# Changing a nanobody at the surface of a cupin protein

The target is a cupin type-2 domain-containing protein from Pontiella, and the sequence shown may be just one domain of it. The binder, a nanobody, covers a proline- and leucine-bearing loop, the edge of a second loop and a neighbouring patch of strand. All structures and effects on binding described here come from evaluating computer models of the interface, with nothing measured.

Target sequence: MDIYNVENGETVFDQDGCVGTRLYEAAGCEYVHLAIAPGGGIPEHALPLAVSFYVLEGRGRCTVSGAECEVSAGEMVECPPNEPRGWRNESAETLQVLVIKRAANRAGHELR

Starting nanobody: EVQLVESGGGLVQAGGSLRLSCVASGITNGLNYAAWYRQPPGNERDWVATIYDDVTIYADSVKGRFTVSRDNAKNTLYLQMNSLEPEDTATYYCWDIRTQIWGQGTLVTVSS

Predicted complex (target, then binder):
Amino acid sequence: MDIYNVENGETVFDQDGCVGTRLYEAAGCEYVHLAIAPGGGIPEHALPLAVSFYVLEGRGRCTVSGAECEVSAGEMVECPPNEPRGWRNESAETLQVLVIKRAANRAGHELR
Amino acid sequence: EVQLVESGGGLVQAGGSLRLSCVASGITNGLNYAAWYRQPPGNERDWVATIYDDVTIYADSVKGRFTVSRDNAKNTLYLQMNSLEPEDTATYYCWDIRTQIWGQGTLVTVSS
């Protein structure tokens, strides 16, 4: 049994107050932990991947397909492929988000 | 470290074309996961297009007029802009998705 966490993961970016750490990757799925400092975020962008965002701690403003919503600990946002998505932490606390990127681009893929 | 430098901006008449370049240095694997943004004068930075491996995605406002391409031998990302309109006037930036690093921008002015 292997345990994956921020301490033994690979830091994949550290920019604009946002630190992303890859926890696990296999078979077209990637699991990333985001730590977003107050005032930090990720600019809105589209990817050809389905992405789930689950808030572990704190709260932040999530934008998906032009719609904005504040999302708090224990809540999840589902972002379809090819739709712009982004995050901004306007709170005074660190926002922590689990990001699950799914390989929607694999031929014969069963996640429909 | 990864550094991005945009070029190719300038003044062009409405209906004209420009090709922008984004040259990356400090590269481990070229610009396989990158995006173009633009910031119109006095406005926020807007997503324009994404290249993600061999998939390209465009904002609705530029679809059919703009094309992203890549030359990995030169570590260069291109944005071919056709049928330019005055509302395309902006500073154009490239952005590396993995590292979240921005270029310095190149100004495009479309006159009527």
């Amino acid at each position: 049994m292997d345990i994956y966490n921020v301490e033994n993961g690979e830091t994949v970016f550290d920019q604009d107050g946002c630190v992303g750490t890859r926890l696990y990757e296999a078979a077209g799925c990637e699991y990333v932990h985001l730590a977003i400092a107050p005032g930090g975020g990720i600019p809105e962008h589209a990817l050809p991947l389905a992405v789930s965002f689950y808030v572990l701690e704190g709260r932040g403003r999530c934008t998906v397909s032009g719609a904005e919503c504040e999302v708090s600990a224990g809540e999840m946002v589902e972002c379809p492929p090819n739709e712009p998505r982004g995050w901004r932490n306007e709170s005074a606390e660190t926002l922590q988000v689990l990001v699950i990127k799914r390989a929607a681009n694999r031929a014969g893929h069963e996640l429909r | 470290e990864v550094q991005l430098v945009e070029s190719g901006g300038g003044l062009v008449q409405a209906g004209g074309s420009l090709r922008l370049s984004c040259v990356a240095s400090g590269i481990t694997n070229g610009l396989n996961y990158a995006a173009w943004y633009r910031q119109p004068p006095g406005n926020e930075r807007d997503w324009v297009a994404t290249i993600y491996d061999d998939v390209t995605i465009y904002a609705d406002s530029v679809k059919g007029r703009f094309t992203v391409s890549r030359d990995n031998a030169k570590n260069t990302l291109y944005l071919q802009m056709n049928s330019l309109e005055p509302e395309d006037t902006a500073t154009y930036y490239c952005w590396d998705i993995r590292t979240q690093i921005w270029g310095q921008g190149t100004l495009v002015t479309v006159s009527s």

Residues are numbered sequentially along each chain, without an antibody numbering scheme. At the start, the nanobody's framework and its CDR2 and CDR3 loops lie along the target loop from Pro43 to Leu49, and CDR3 also reaches the target's Phe13 and Gln15. Each trial makes one change to the incumbent, the best design so far.

## Trial 1: tyrosine 33 to glutamate

The binder's Tyr33, in CDR1, has no steady contact with the target. With glutamate here, the design is predicted to bind better, and it becomes the incumbent. Glu33 makes no steady contact either, so the contacts do not explain the gain.

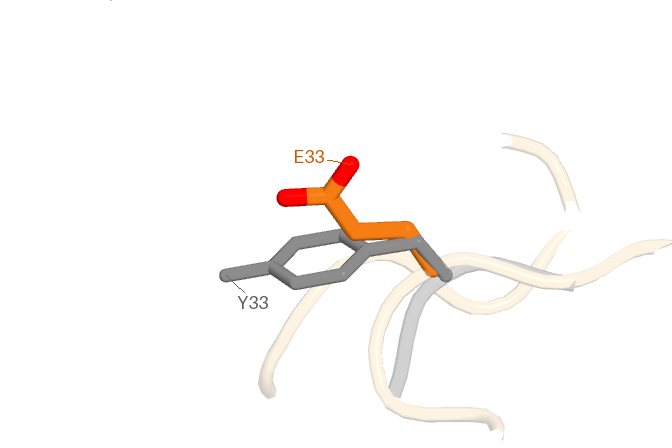
Tyrosine 33 to glutamate, with no target residue near enough to draw; close-ups show the old side chain in gray, the new one in orange and target residues in blue. Throughout, dashed lines are the polar contacts of just the one model drawn; the text follows the consensus of the predictions, so the two can differ.

## Trial 2: threonine 50 to valine

In CDR2, Thr50 forms a hydrogen bond to the backbone of the target's Ala46. The valine variant comes out behind in the prediction and is dropped. Val50 only grazes the target's His45, Ala46 and Leu47. Valine has nearly threonine's shape but no hydroxyl, so the lost hydrogen bond is the likely cost.

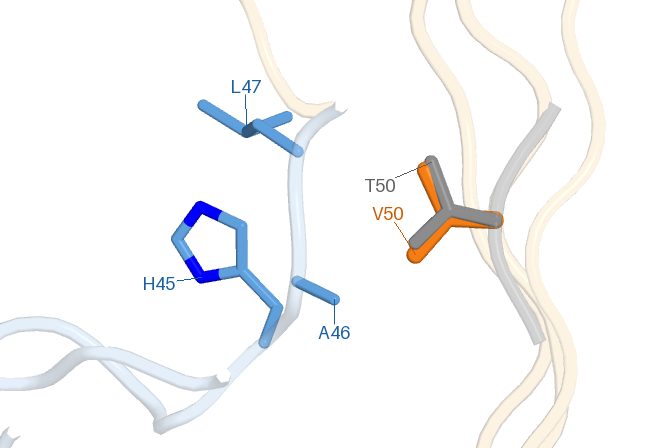
Threonine 50 to valine, beside the target's His45, Ala46 and Leu47.

## Trial 3: isoleucine 57 to histidine

Ile57 of CDR2 rests against the target's Ala46, Leu47, Pro48 and Asn82. Histidine here is predicted to bind much more weakly, so isoleucine stays. The model cannot place this variant on the target with confidence. A flat, polar ring is probably a poor substitute for a branched hydrocarbon in this largely nonpolar niche.

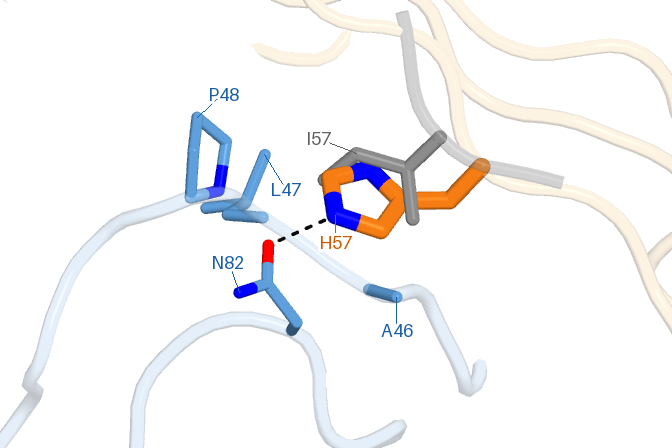
Isoleucine 57 to histidine, with the target's Ala46, Leu47, Pro48 and Asn82.

## Trial 4: isoleucine 101 to proline

Ile101, in CDR3, makes only light contact with the target's Gln15. The proline variant is predicted to bind worse and is set aside. Pro101 still brushes Gln15, but the binder's neighbouring Gln100 no longer sits against that residue. Proline restricts the backbone, which may disturb how the loop presents its neighbour.

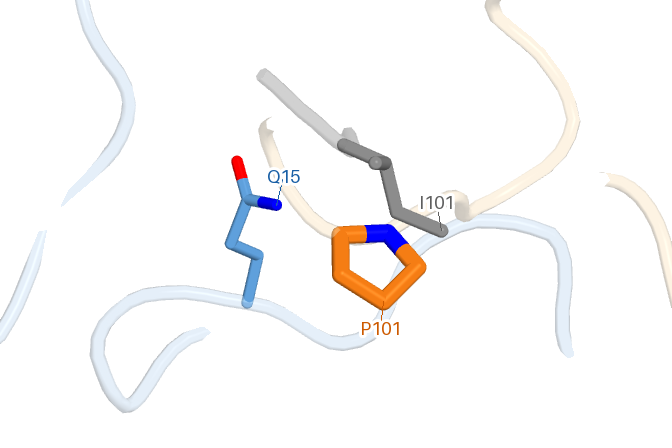
Isoleucine 101 to proline, near the target's Gln15.

## Trial 5: threonine 99 to tyrosine

Thr99 of CDR3 skims the target's Val12, Phe13 and Gln15. With tyrosine, the design falls far behind in the prediction, and the incumbent stands.

Tyr99 finds no steady contact, and the nanobody shifts on the target. The binder's Gln100 gains contact with Val12 and its Trp102 with Gln15, but its Tyr37 stops packing against Glu44, and its Trp95 leaves Pro43 and His45. The larger side chain seems hard to accommodate without upsetting the central contacts.

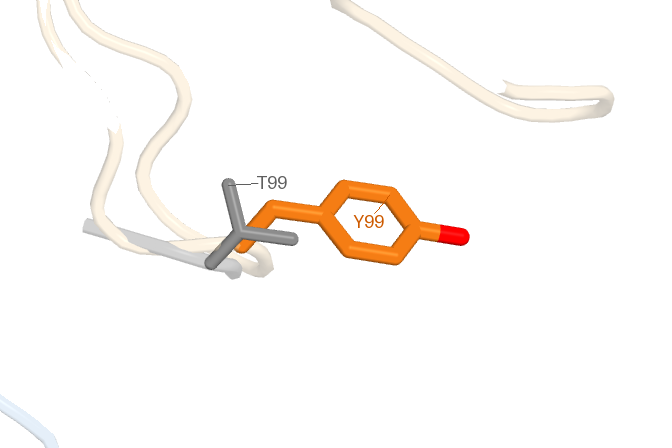
Threonine 99 to tyrosine, with the incumbent overlaid on the variant's pose and no target residue near enough to draw.

## Trial 6: tyrosine 52 to phenylalanine

Tyr52 in CDR2 lies against the target's Leu47, Pro48 and Leu49. The phenylalanine variant is predicted to bind more tightly and takes over as incumbent. Phe52 keeps the same partners, and the binder's Ile101 now settles against the target's Gln15. Leucine and proline side chains offer a hydroxyl no hydrogen bond, so a plain aromatic ring plausibly suits them better.

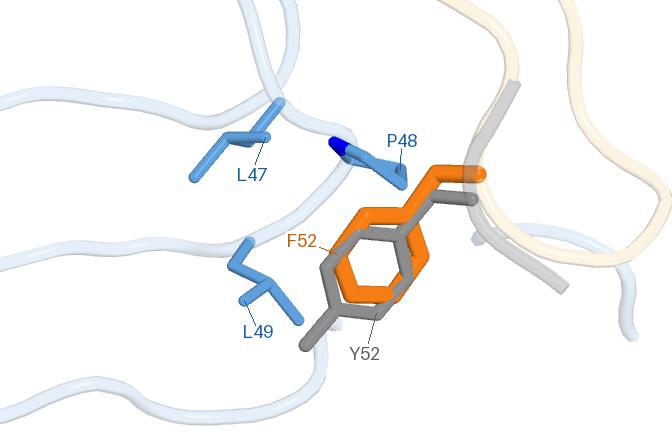
Tyrosine 52 to phenylalanine, with the target's Leu47, Pro48 and Leu49.

## Trial 7: isoleucine 57 to tyrosine

Ile57 again starts out nestled among the target's Ala46, Leu47, Pro48 and Asn82. Tyrosine is predicted to bind far worse and is not kept. As with histidine, no reliable placement emerges. Both replacements are rigid rings with polar atoms, which suggests that the niche prefers isoleucine's compact, nonpolar shape.

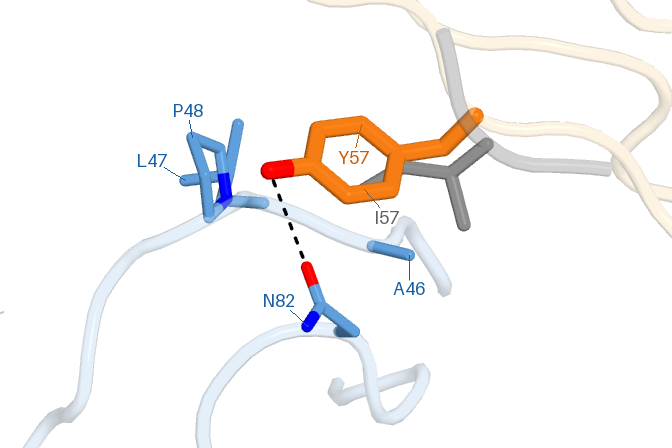
Isoleucine 57 to tyrosine, among the target's Ala46, Leu47, Pro48 and Asn82.

## Trial 8: tryptophan 95 to leucine

Trp95 of CDR3 presses against the target's Pro43 and His45. The leucine variant comes out far behind in the prediction, so tryptophan remains. Leu95 just reaches Pro43 and loses His45. Leucine is hydrophobic too, but it probably cannot replace the broad face that tryptophan offers to proline and histidine rings.

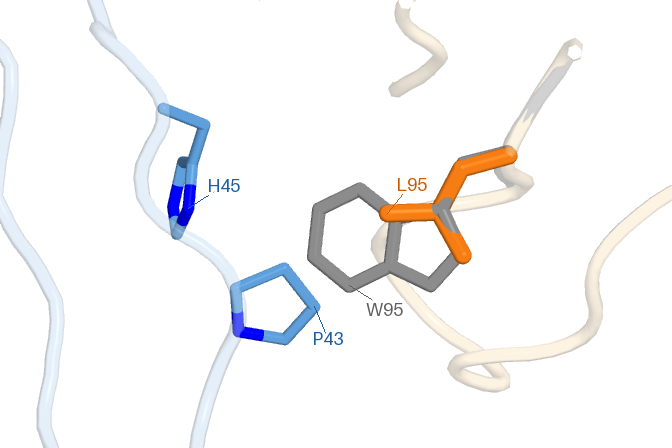
Tryptophan 95 to leucine, with the target's Pro43 and His45.

## Trial 9: phenylalanine 52 to glutamate

The binder's Phe52 covers the target's Leu47, Pro48 and Leu49. With glutamate, the design is predicted to bind much more weakly, and phenylalanine is retained. Glu52 still meets Pro48 and Leu49 but loses Leu47. Holding a charge against hydrocarbon is likely costly, consistent with the predicted order here: phenylalanine, then tyrosine, then glutamate.

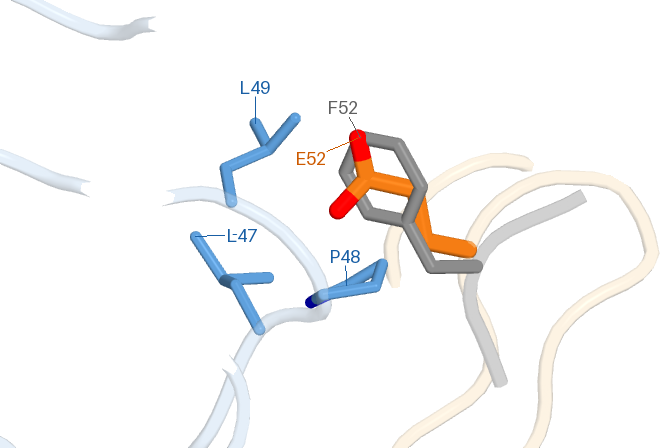
Phenylalanine 52 to glutamate, beside the target's Leu47, Pro48 and Leu49.

## Trial 10: glutamine 100 to leucine

Gln100 in CDR3 leans on the target's Phe13 and Gln15. Leucine comes out ahead in the prediction, and this design is the new incumbent. Leu100 has the same partners, while the binder's Ile97 regains a contact with the target's Leu47 that the starting design had. A nonpolar side chain of similar reach probably suits the Phe13 ring better than an amide does.

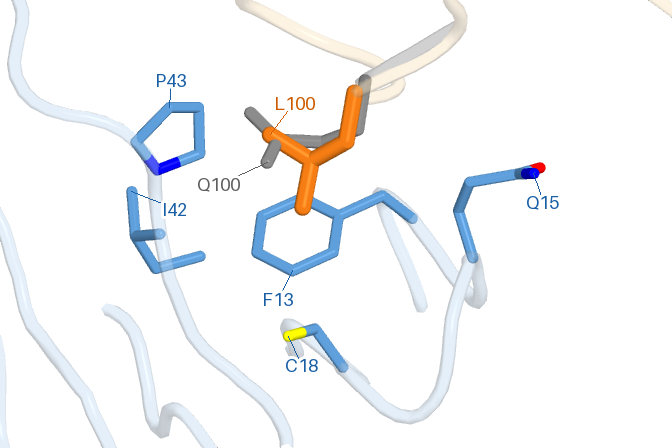
Glutamine 100 to leucine, with the target's Phe13, Gln15, Cys18, Ile42 and Pro43.

## Trial 11: leucine 100 to valine

The binder's Leu100 sits against the target's Phe13 and Gln15. The valine variant is predicted to bind far worse, so leucine stays.

Val100 contacts Val12 and Phe13 instead, and the nanobody moves. The binder's Tyr37 loses both its packing and its backbone hydrogen bond with the target's Glu44, and Thr50 no longer rests against Ala46. Valine is shorter and branches closer to the backbone, and that shape may fit only at the expense of contacts elsewhere.

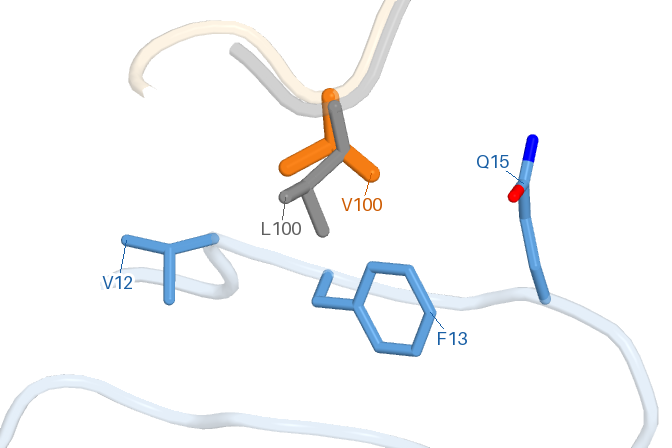
Leucine 100 to valine, with the incumbent overlaid on the variant's pose, near the target's Val12, Phe13 and Gln15.

## Trial 12: threonine 99 to leucine

In the incumbent, Thr99 lightly touches the target's Phe13 and Gln15. Leucine lands far behind in the prediction and is dropped. Leu99 only skims Val12, Phe13 and Gln15, so the contacts reveal little about the loss. Taken with tyrosine, the result hints that this part of CDR3 favors a small, polar residue.

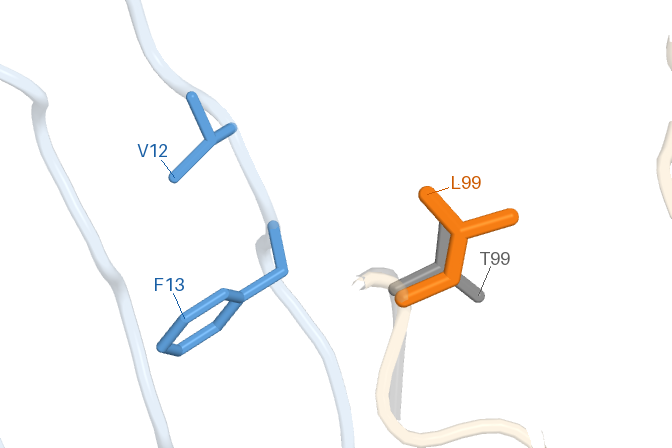
Threonine 99 to leucine, near the target's Val12 and Phe13.

## Trial 13: threonine 50 to alanine

The incumbent's Thr50 both rests against the target's Ala46 and hydrogen-bonds to its backbone. Alanine is predicted to bind much worse, and threonine is kept. The variant's position on the target is uncertain. Alanine gives up bulk as well as the hydroxyl, which may be why its predicted loss exceeds valine's.

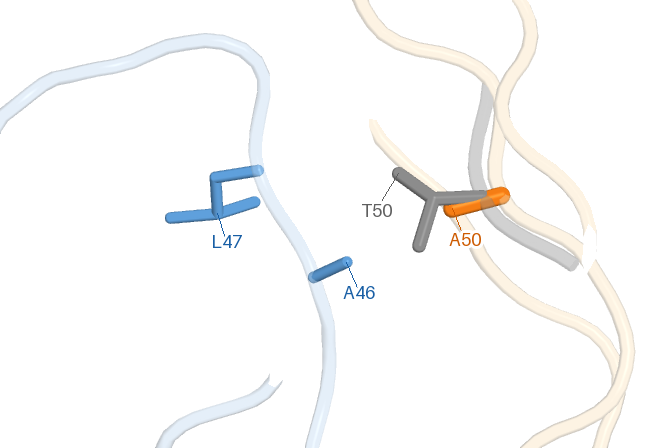
Threonine 50 to alanine, with the variant overlaid on the incumbent's pose, beside the target's Ala46 and Leu47.

## Trial 14: leucine 100 to aspartate

Leu100 supplies CDR3's contact with the target's Phe13 and shares in covering Gln15. With aspartate, the design is predicted to bind far more weakly, leaving the incumbent in place. The model settles on no dependable arrangement. Aspartate resembles leucine in outline, but its charge is probably unwelcome beside the Phe13 ring.

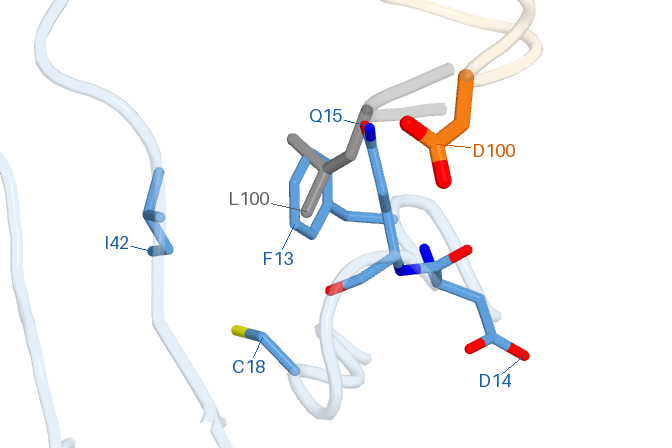
Leucine 100 to aspartate, with the target's Phe13, Asp14, Gln15, Cys18 and Ile42.

## Trial 15: threonine 50 to leucine

Thr50 holds the target's Ala46 through close contact and a backbone hydrogen bond. The leucine variant comes out far behind in the prediction and is discarded. It cannot be positioned with confidence. Leucine has no hydroxyl and is likely too large for a spot so near the target's backbone.

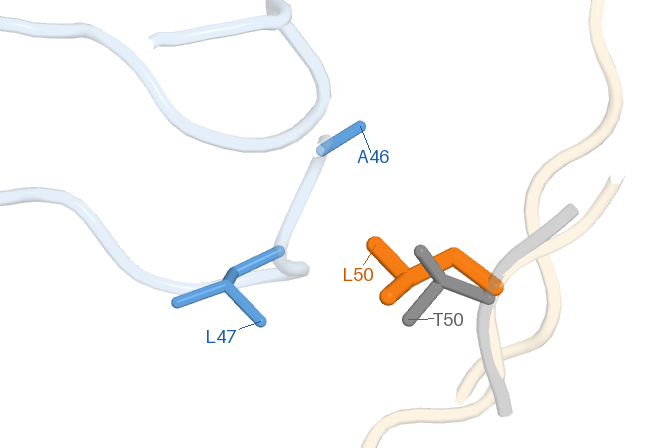
Threonine 50 to leucine, with the variant overlaid on the incumbent's pose, next to the target's Ala46 and Leu47.

## Trial 16: threonine 50 to asparagine

The starting point is again Thr50, touching and hydrogen-bonded to the target's Ala46. Asparagine is predicted to bind much more weakly, so threonine remains.

Asn50 keeps both interactions with Ala46, but the binder's Tyr37 no longer packs against the target's Glu44. A hydrogen bond alone is apparently not enough. Valine, the closest match in shape, costs least in the predictions, suggesting that this position needs threonine's shape and hydroxyl together.

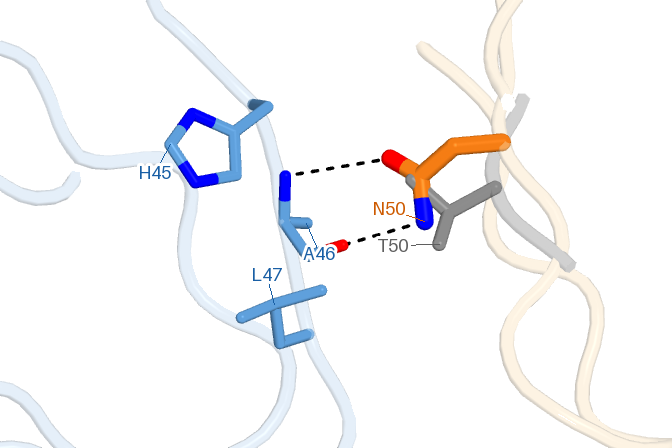
Threonine 50 to asparagine, with the target's His45, Ala46 and Leu47.

## Trial 17: leucine 100 to glycine

The side chain of Leu100 lies across the target's Phe13 and Gln15. The glycine variant is predicted to bind worse and is not carried forward. Gly100 retains only faint contact with them. The predicted loss is milder than with valine or aspartate, so an empty space may be easier to tolerate than an ill-fitting shape or a charge.

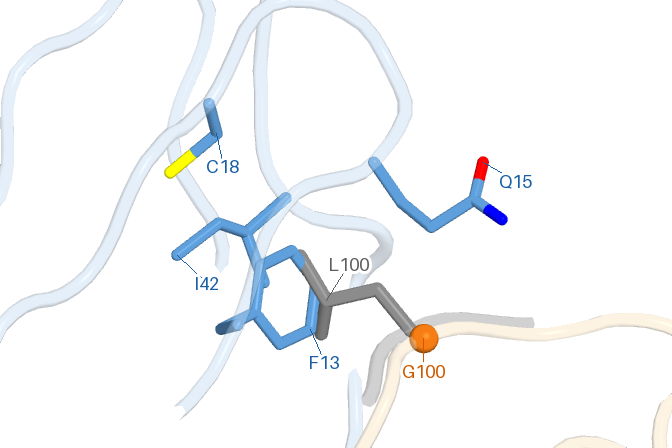
Leucine 100 to glycine, with the target's Phe13, Gln15, Cys18 and Ile42.

## Trial 18: arginine 98 to glycine

Arg98 in CDR3 grazes the target's Val12 and Phe13. The glycine variant comes out about level in the prediction, and the incumbent stays. Gly98 makes the same light contacts, so the arginine side chain probably contributes little on balance.

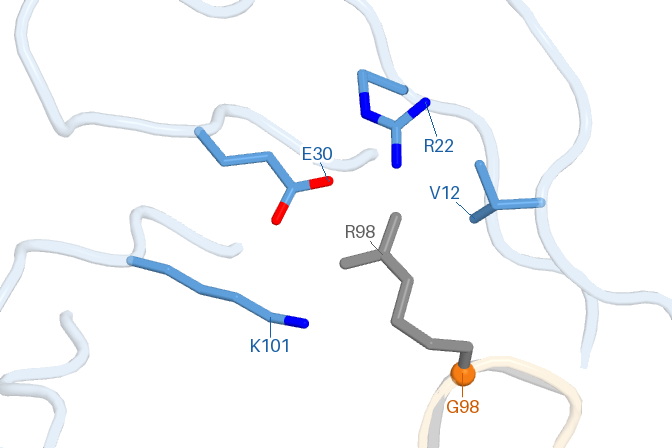
Arginine 98 to glycine, with the target's Val12, Arg22, Glu30 and Lys101.

## The resulting design

The overall best is the design from trial 10, which carries tyrosine 33 to glutamate, tyrosine 52 to phenylalanine and glutamine 100 to leucine. It is predicted to bind far better than the starting nanobody, and its interface is modelled with confidence.

Final nanobody: EVQLVESGGGLVQAGGSLRLSCVASGITNGLNEAAWYRQPPGNERDWVATIFDDVTIYADSVKGRFTVSRDNAKNTLYLQMNSLEPEDTATYYCWDIRTLIWGQGTLVTVSS

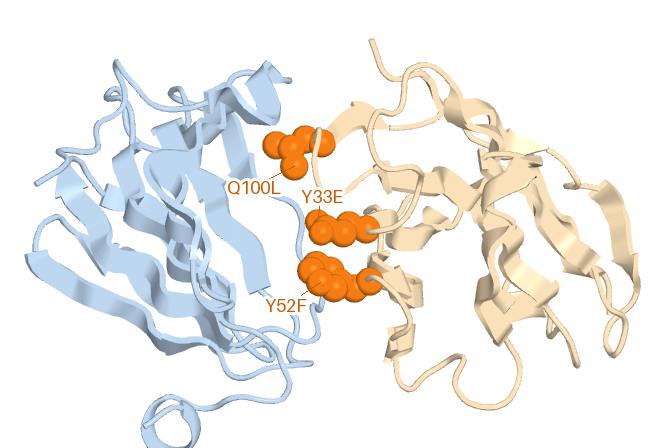
The whole final complex, with the target in pale blue, the binder in pale orange and the side chains that differ from the start as orange spheres.

## What this target wants from a binder

Along the target's Pro43 to Leu49 loop, the predictions favor close-fitting nonpolar side chains on the binder: a broad tryptophan at 95 against Pro43 and His45, phenylalanine at 52 over Leu47 to Leu49, and isoleucine at 57 between this loop and Asn82. They also favor threonine at 50, hydrogen-bonded to the backbone of Ala46. The binder's Tyr37, bonded to the backbone of Glu44, and its Trp47, Val55, Ile97 and Trp102 complete this part of the modelled interface, though no trial changes them.

At the target's Phe13 and Gln15, the predictions favor leucine at binder position 100, flanked by a small threonine at 99 and isoleucine at 101. Away from the main contacts, they prefer glutamate to tyrosine at 33 for no evident reason, and treat arginine and glycine at 98 about equally.

The predictions argue against negative charge at 52 or 100, polar rings at 57, shorter side chains at 95 or 100, larger ones at 99, proline at 101 and every replacement tried for Thr50.